Substitutions in a minibinder against the protein-export protein SecB

SecB is a bacterial chaperone that holds newly made proteins unfolded for export. The site examined here comprised an exposed β-strand edge and a largely hydrophobic surface formed by neighbouring helices. Every structure and outcome described below was predicted by computation, and none was measured.

SecB sequence: MADENGTDAPEKANGETPQPNGEAQPNQQPQTRILVQYVRDLSFENVAVQKGKLISGQPEIAIQVGLDAKKKPEDDRYEVAIKLKVTSKGKDDGEMIFSMEIDYAGLFEVKNVPEAQLHPFLLIECPRLIFPFLRRVVHDVTRDGGYPPLNLEPFDFVALYRQELQRRAAAEGQGQVGQA

Starting binder, 93 residues: SSPILIGSLSLMISPDGDRSFRLVIDVYRDENGKLFYIVRMSVRKADKGREAEGEVRMNEEQMERFMERFEEIFEDGRGFFDRLFELFEEFFQ

In silico complex, binder last:
């Protein structure tokens, strides 16, 4: 695979040069680590079940996504949280079926990122790193609530927002096609 | 009949005590099935005594232009808060 001595080495890269490739400037490369992740808050209200109501109609799902990034007192530490609210209501009667809120966060160590790049990094890359774990919690809680599990789409907030709105508009515009 | 809220997206970042940004986009469907957006944006740079806050209704074309400009700010983070003020002035006055 790779000949390090070749004219056009693939990035197998590593080892046969006279200088170690690790001679790049120390402390100048961006470094990111997730130190710990956690649920800051979680609530699930299974309103239809609490009222003894059997659900047979098509639900309407509304999703609200919030992102919060905050500097911590320790050097190079940031807490990035994804705040999600999911409400499910009966399409015909507007009555609440369930409501879920989750505040899911990670504590990040971020080094050697210039301030110009820091804010986009905290709002795009950090949420991307913890999203799969949030997705699993939402899936599991809705399933355990007795509903078809809700699978959140991966997100780049700008692209995801546009894609999600387009998917919702298409489903709403077709009317009856979406009924199971 | 009243418009129906079908989704919401919010972003907030406060990197220090002097700077903050918040954006909320609520998506509605009107009685004719058309989408419109209520966009609320605030941006603050307290060390320079600057702040802006506003709300505007957008149709789909305006929203697409807004999101294109917004994406550009995230792709190049240079001058992030100053560019947020420019975005605000372009779309909110």
């Amino acid at each position: 695979m790779a000949d390090e001595n070749g004219t056009d080495a693939p990035e197998k890269a590593n080892g046969e040069t006279p200088q170690p490739n690790g001679e790049a400037q120390p402390n100048q490369q961006p470094q990111t680590r997730i130190l710990v992740q956690y649920v800051r808050d979680l609530s699930f209200e299974n309103v239809a079940v609490q009222k003894g109501k059997l659900i047979s109609g098509q639900p309407e799902i509304a999703i609200q996504v919030g992102l919060d990034a905050k500097k911590k007192p320790e050097d190079d530490r940031y807490e990035v949280a994804i705040k999600l609210k999911v409400t499910s209501k009966g399409k015909d009667d507007g009555e609440m079926i369930f409501s879920m809120e989750i505040d899911y966060a990670g504590l990040f160590e971020v080094k050697n990122v210039p301030e110009a790049q820091l804010h986009p990094f905290l709002l795009i890359e950090c949420p991307r790193l913890i999203f799969p774990f949030l997705r699993r919690v939402v899936h599991d809680v809705t399933r355990d609530g007795g509903y078809p599990p809700l699978n959140l789409e991966p997100f780049d907030f700008v692209a995801l927002y546009r894609q999600e709105l387009q998917r919702r508009a298409a489903a709403e515009g077709q009317g009856q096609v979406g009924q199971a | 009949s009243s418009p129906i809220l079908i989704g919401s997206l919010s972003l907030m970042i406060s990197p220090d005590g002097d700077r903050s940004f918040r954006l909320v986009i609520d998506v509605y469907r009107d009685e004719n099935g058309k989408l419109f957006y209520i966009v609320r944006m605030s941006v603050r740079k307290a060390d320079k005594g600057r702040e802006a806050e506003g709300e505007v209704r957008m149709n789909e074309e305006q929203m697409e232009r807004f999101m294109e400009r917004f994406e550009e700010i995230f792709e190049d983070g240079r001058g992030f808060f100053d560019r947020l003020f420019e975005l605000f002035e372009e779309f909110f006055q």

In the starting model, the binder's first strand paired with the SecB backbone from Ile63 to Ala69. The binder's helices lay against SecB at His119 to Ile124 and at Val158. Each design was made from, and compared with, the best design so far, called the reference.

(1) Substitutions I6A and M67A together gave a poorer predicted binder. In the reference, binder Ile6 in the first strand hydrogen-bonded through its backbone to SecB Arg168, and Met67 in the first helix rested against SecB Val158. The variant could not be placed reliably. Alanine retains the backbone groups, so lost side-chain packing was a plausible cause, although neither substitution was tested alone.

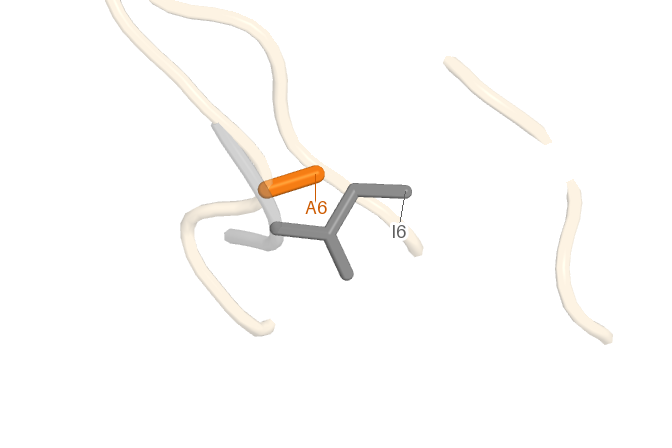
The I6A site, with the old side chain gray and the new one orange; SecB residues, blue in close-ups, are too distant to appear here. These views use one predicted model apiece and draw its polar contacts as dashes; the discussion ignores those that don't recur across predictions.

(2) Combining S10A with M67Y was predicted to impair binding. Binder Ser10 had paired with the backbone of SecB Val65 and Leu67, while binder Met67 had contacted SecB Val158. No dependable binding mode emerged. Alanine may have favored the strand less, or the rigid tyrosine may have fitted poorly in place of flexible methionine.

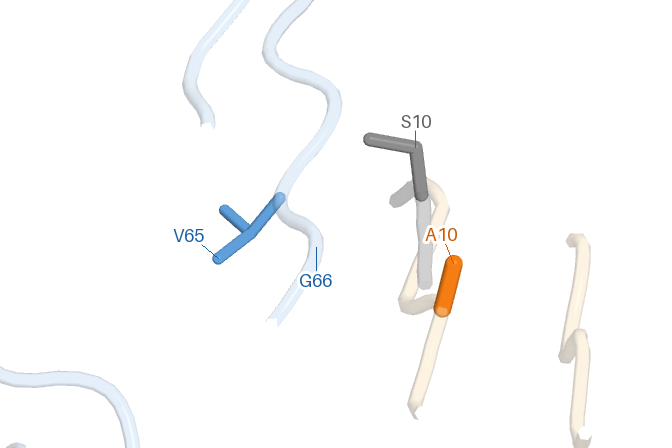
S10A beside SecB Val65 and Gly66.

(3) With F74D, the modelled interaction became weaker. Phe74, in the binder's first helix, had sat against SecB Pro120, Leu123 and Ile124. The variant's position was uncertain, but a short, charged aspartate would be expected to suit this nonpolar patch poorly.

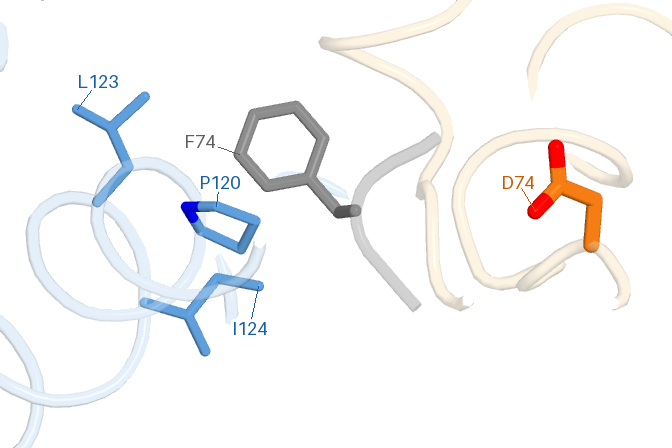
F74D superimposed on the reference pose, with SecB Pro120, Leu123 and Ile124.

(4) The design carrying L9I and R78Y was a poorer predicted binder. Leu9 in the binder's first strand had packed against SecB Val65, Phe157 and Tyr161, whereas loop residue Arg78 only grazed SecB Ala116. The new complex was not modelled with confidence. A changed shape at the well-packed position 9 may have been responsible, but an effect of the tyrosine could not be excluded.

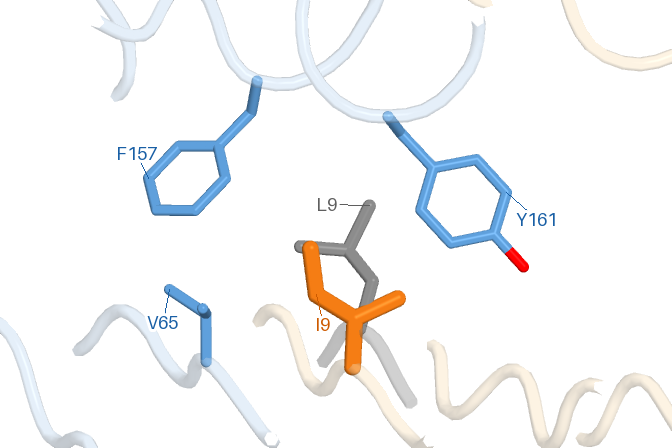
L9I overlaid on the reference pose, with SecB Val65, Phe157 and Tyr161.

(5) F74Y alone was predicted to impair binding. It added a hydroxyl to the binder ring that had contacted SecB Pro120, Leu123 and Ile124, and no reliable pose resulted. Together with F74D, this suggested that the patch disfavored polar groups even when the ring was retained. The starting design remained the reference.

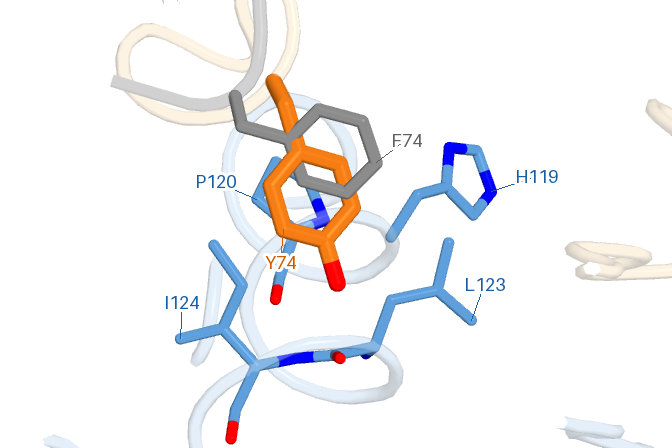
F74Y placed on the reference pose, with SecB His119, Pro120, Leu123 and Ile124.

(6) S10T and M12S, both in the first strand, produced a better predicted binder. Backbone pairing persisted, with binder Thr10 bonded to SecB Val65 and Leu67, and binder Ser12 to SecB Leu67 and Ala69. Unlike methionine, Ser12 also hydrogen-bonded to SecB Asp68, and binder Ser14 extended the pairing to SecB Lys71. The added bonds and threonine's preference for strands may both have contributed. This design became the reference.

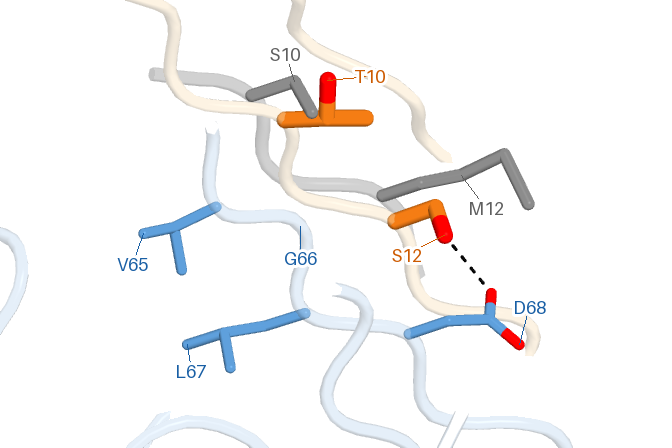
M12S and S10T alongside SecB Val65, Gly66, Leu67 and Asp68.

(7) G77A weakened the modelled interaction. Gly77, in the loop between the binder's helices, had formed a backbone hydrogen bond with SecB Ala116; alanine instead leaned on SecB Gln117. Binder Phe80 gained contact with SecB Pro120, but binder Phe74 lost SecB Phe157, and binder Asp16 approached the likewise negative SecB Glu115. Glycine probably allowed a loop geometry less accessible to alanine.

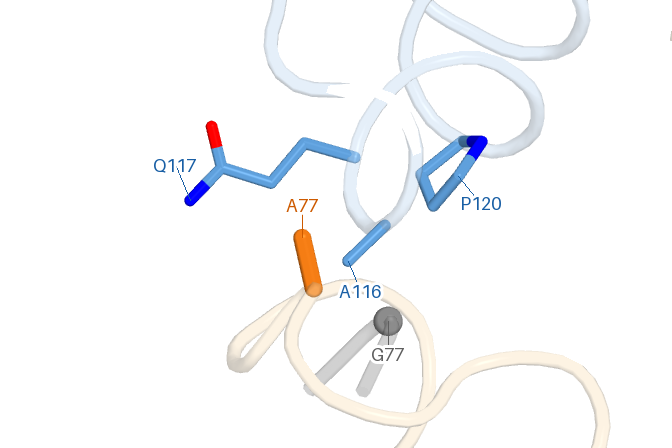
G77A near SecB Ala116, Gln117 and Pro120.

(8) The F81N design was a poorer predicted binder. Phe81, in the binder's second helix, had lain against SecB His119, and the variant had no well-defined placement. The small, polar asparagine presumably could not replace the ring's packing, and may also have destabilized the helix.

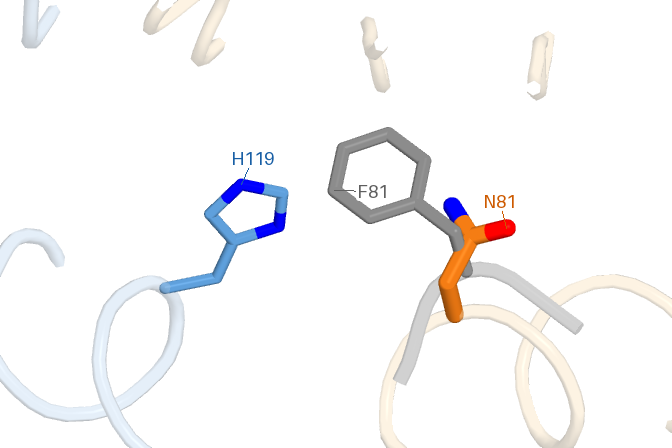
F81N next to SecB His119.

(9) Together, L11I, M63Y and F80E were predicted to impair binding severely. On the binder, strand residue Leu11 had contacted SecB Leu67 and Phe157, and second-helix Phe80 had contacted SecB His119. First-helix Met63 had met SecB Tyr161 through packing and a backbone hydrogen bond. No trustworthy complex was obtained. Replacing an aromatic ring with a charge was the most drastic change chemically, but its share of the loss was unknown.

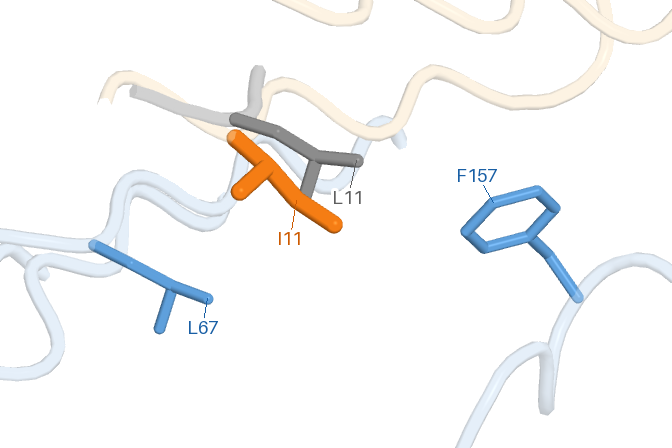
L11I with SecB Leu67 and Phe157.

(10) I13L made the modelled interaction much stronger. Ile13, in the binder's first strand, had packed against SecB Ala69, His119 and Leu122; leucine kept these partners and also reached SecB Leu123. Branching farther from the backbone may have let it fit the hollow better. Isoleucine had also reached Leu123 in the starting model, however, so that contact alone did not explain so large a gain. The substitution was carried forward.

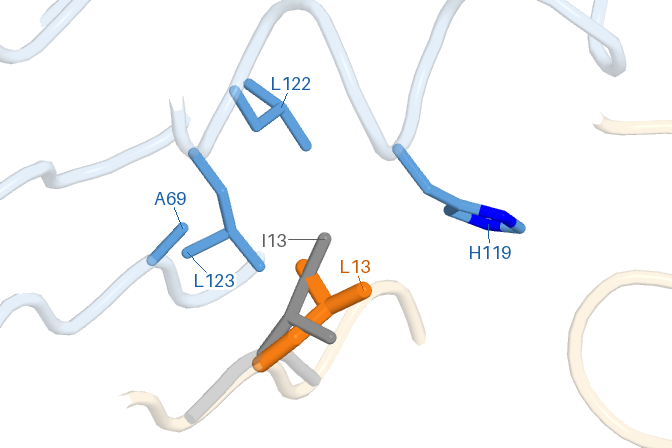
I13L among SecB Ala69, His119, Leu122 and Leu123.

(11) The combination of F21W, M63F and R78E was predicted to improve binding. Phe21, in the binder's second strand, had made no persistent target contact, whereas tryptophan hydrogen-bonded to SecB His119 and packed against Leu123. Binder position 63 lost its contact with SecB Tyr161, and position 78 still only brushed SecB Ala116. Elsewhere, binder Ser8 gained a backbone hydrogen bond to Tyr161, and binder Pro15 drew back from His119. The larger indole ring with its NH donor offered the likeliest explanation, although it was not tested separately. All three substitutions entered the reference.

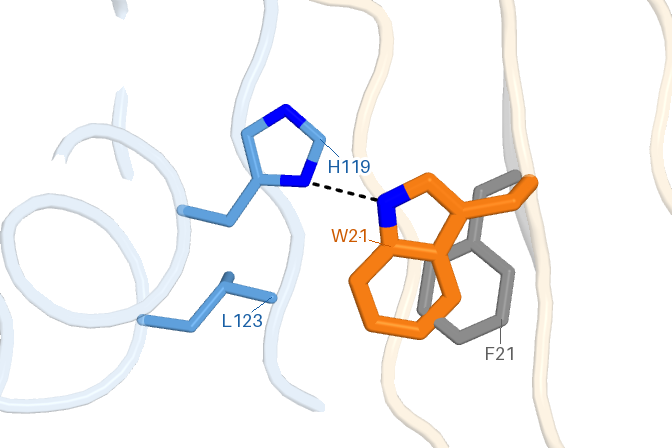
F21W beside SecB His119 and Leu123.

(12) S8T, S12A and L13F yielded a far poorer predicted binder. Within the binder's first strand, Thr8 gained a hydrogen bond to SecB Gln64 but lost the one to Tyr161. Ala12 touched SecB Asp68 without hydrogen-bonding to it, and Phe13 added SecB Tyr78 to leucine's partners. Binder Leu11 and Trp21 gained some packing, while binder Ser14 lost contact with SecB Lys70 and binder Gly77 lost its bond to SecB Ala116. Lost polar bonds or an oversized ring at position 13 may have outweighed the extra packing.

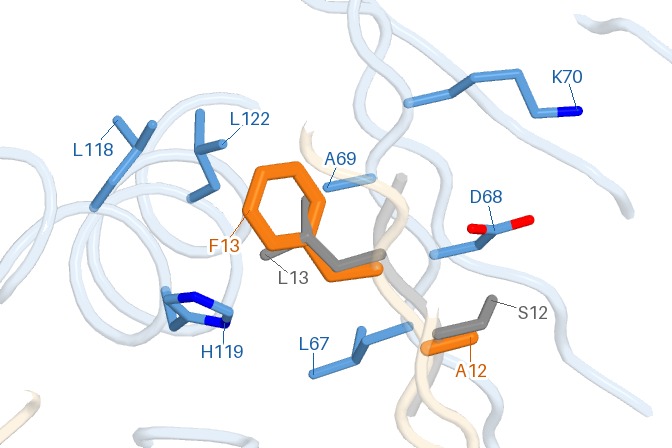
L13F and S12A with SecB Leu67 to Lys70, Leu118, His119 and Leu122.

(13) With L9V, S12I and E75D, the modelled interaction became much weaker. Binder Leu9 had packed against SecB Val65 and Tyr161, but the shorter valine only skimmed Val65 and Phe157. Binder Ile12 replaced the hydrogen bond to SecB Asp68 with simple packing, and first-helix Asp75 lost a marginal contact with SecB Ala116. The binder shifted: its Ser8 paired with SecB Ile63, while its Val27, Arg29 and Leu35 parted from SecB Leu165, Glu172 and Ala169, respectively. The result was consistent with preferences for leucine at position 9 and a hydroxyl at 12, without isolating either.

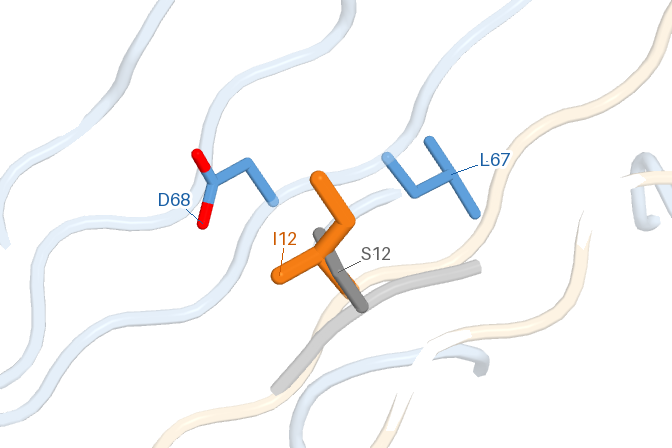
S12I next to SecB Leu67 and Asp68.

(14) Introducing S14G, E68I and F81V was predicted to impair binding greatly. Binder Gly14 remained paired with SecB Ala69 but lost serine's pairing with Lys71 and packing against Lys70. Binder Val81 scarcely reached SecB His119, and first-helix Ile68 gave up a faint contact with SecB Arg162. The pose moved, creating some contacts but breaking others, including the salt bridge from binder Arg29 to SecB Glu172. A more flexible strand end and the missing ring were both plausible causes.

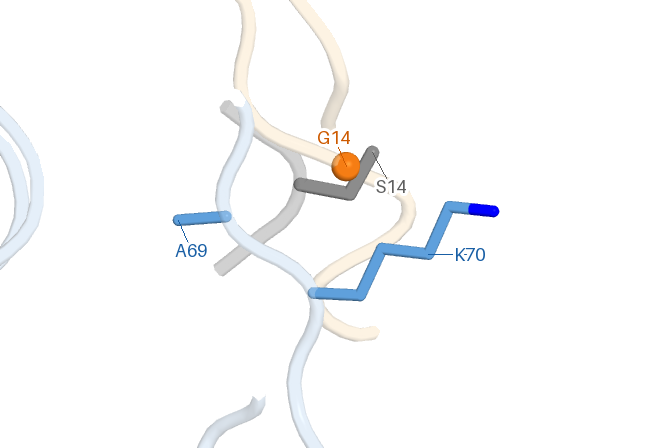
S14G alongside SecB Ala69 and Lys70.

(15) The design with G7V, P15Q and W21N was a much poorer predicted binder. Binder Gly7, in the first strand, had only lightly touched SecB Tyr161, and loop residue Pro15 had grazed SecB Lys71, Tyr78 and His119. Binder Trp21 had bonded to His119 and packed against SecB Leu123. The variant could not be positioned with confidence. Asparagine was probably too short to replace the indole, though removing glycine and proline could also have altered the backbone.

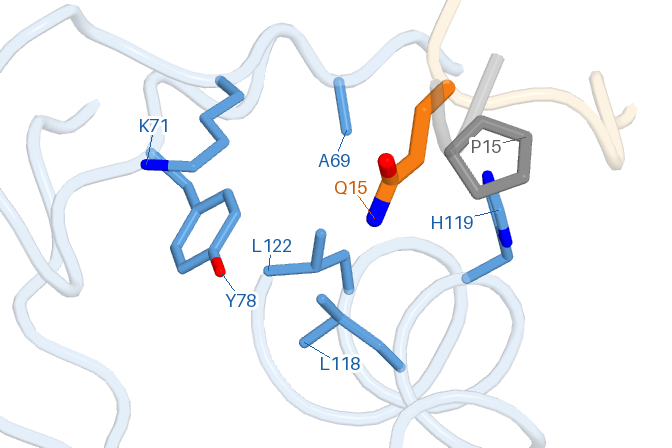
P15Q with SecB Ala69, Lys71, Tyr78, Leu118, His119 and Leu122.

The best overall was design 11, which carried S10T, M12S, I13L, F21W, M63F and R78E. It was a far better predicted binder than the start, and its interface was modelled with confidence.

Final sequence: SSPILIGSLTLSLSPDGDRSWRLVIDVYRDENGKLFYIVRMSVRKADKGREAEGEVRMNEEQFERFMERFEEIFEDGEGFFDRLFELFEEFFQ

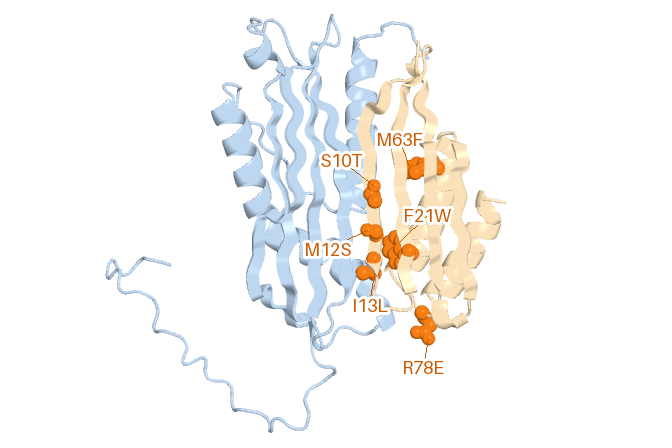
The final complex, with SecB pale blue, the binder pale orange and side chains that differ from the start shown as orange spheres.

The predictions favored a binder strand whose positions 8, 10, 12 and 14 paired with the SecB backbone from Val65 to Lys71. Threonine at 10 and serine at 12 were favored as a pair, with serine bonding to SecB Asp68. The strand's other face was best served by leucines at 9, 11 and 13, with the clearest evidence at 13. Around SecB His119 to Ile124, the models favored aromatic binder residues, namely Trp21, Phe74, Phe80 and Phe81, along with glycine at loop position 77. Salt bridges from binder Arg19, Arg29 and Glu71 to SecB Glu115, Glu172 and Arg162, respectively, completed the interface but were not tested directly.

Single substitutions argued against polar side chains at binder positions 74 and 81 and against alanine at 77. Less certainly, because the changes came in combination, the predictions disfavored β-branched residues at 9 and 11, nonpolar residues at 12, phenylalanine at 13, glycine at 14, a small side chain at 21, replacement of Met67 and a negative charge at 80.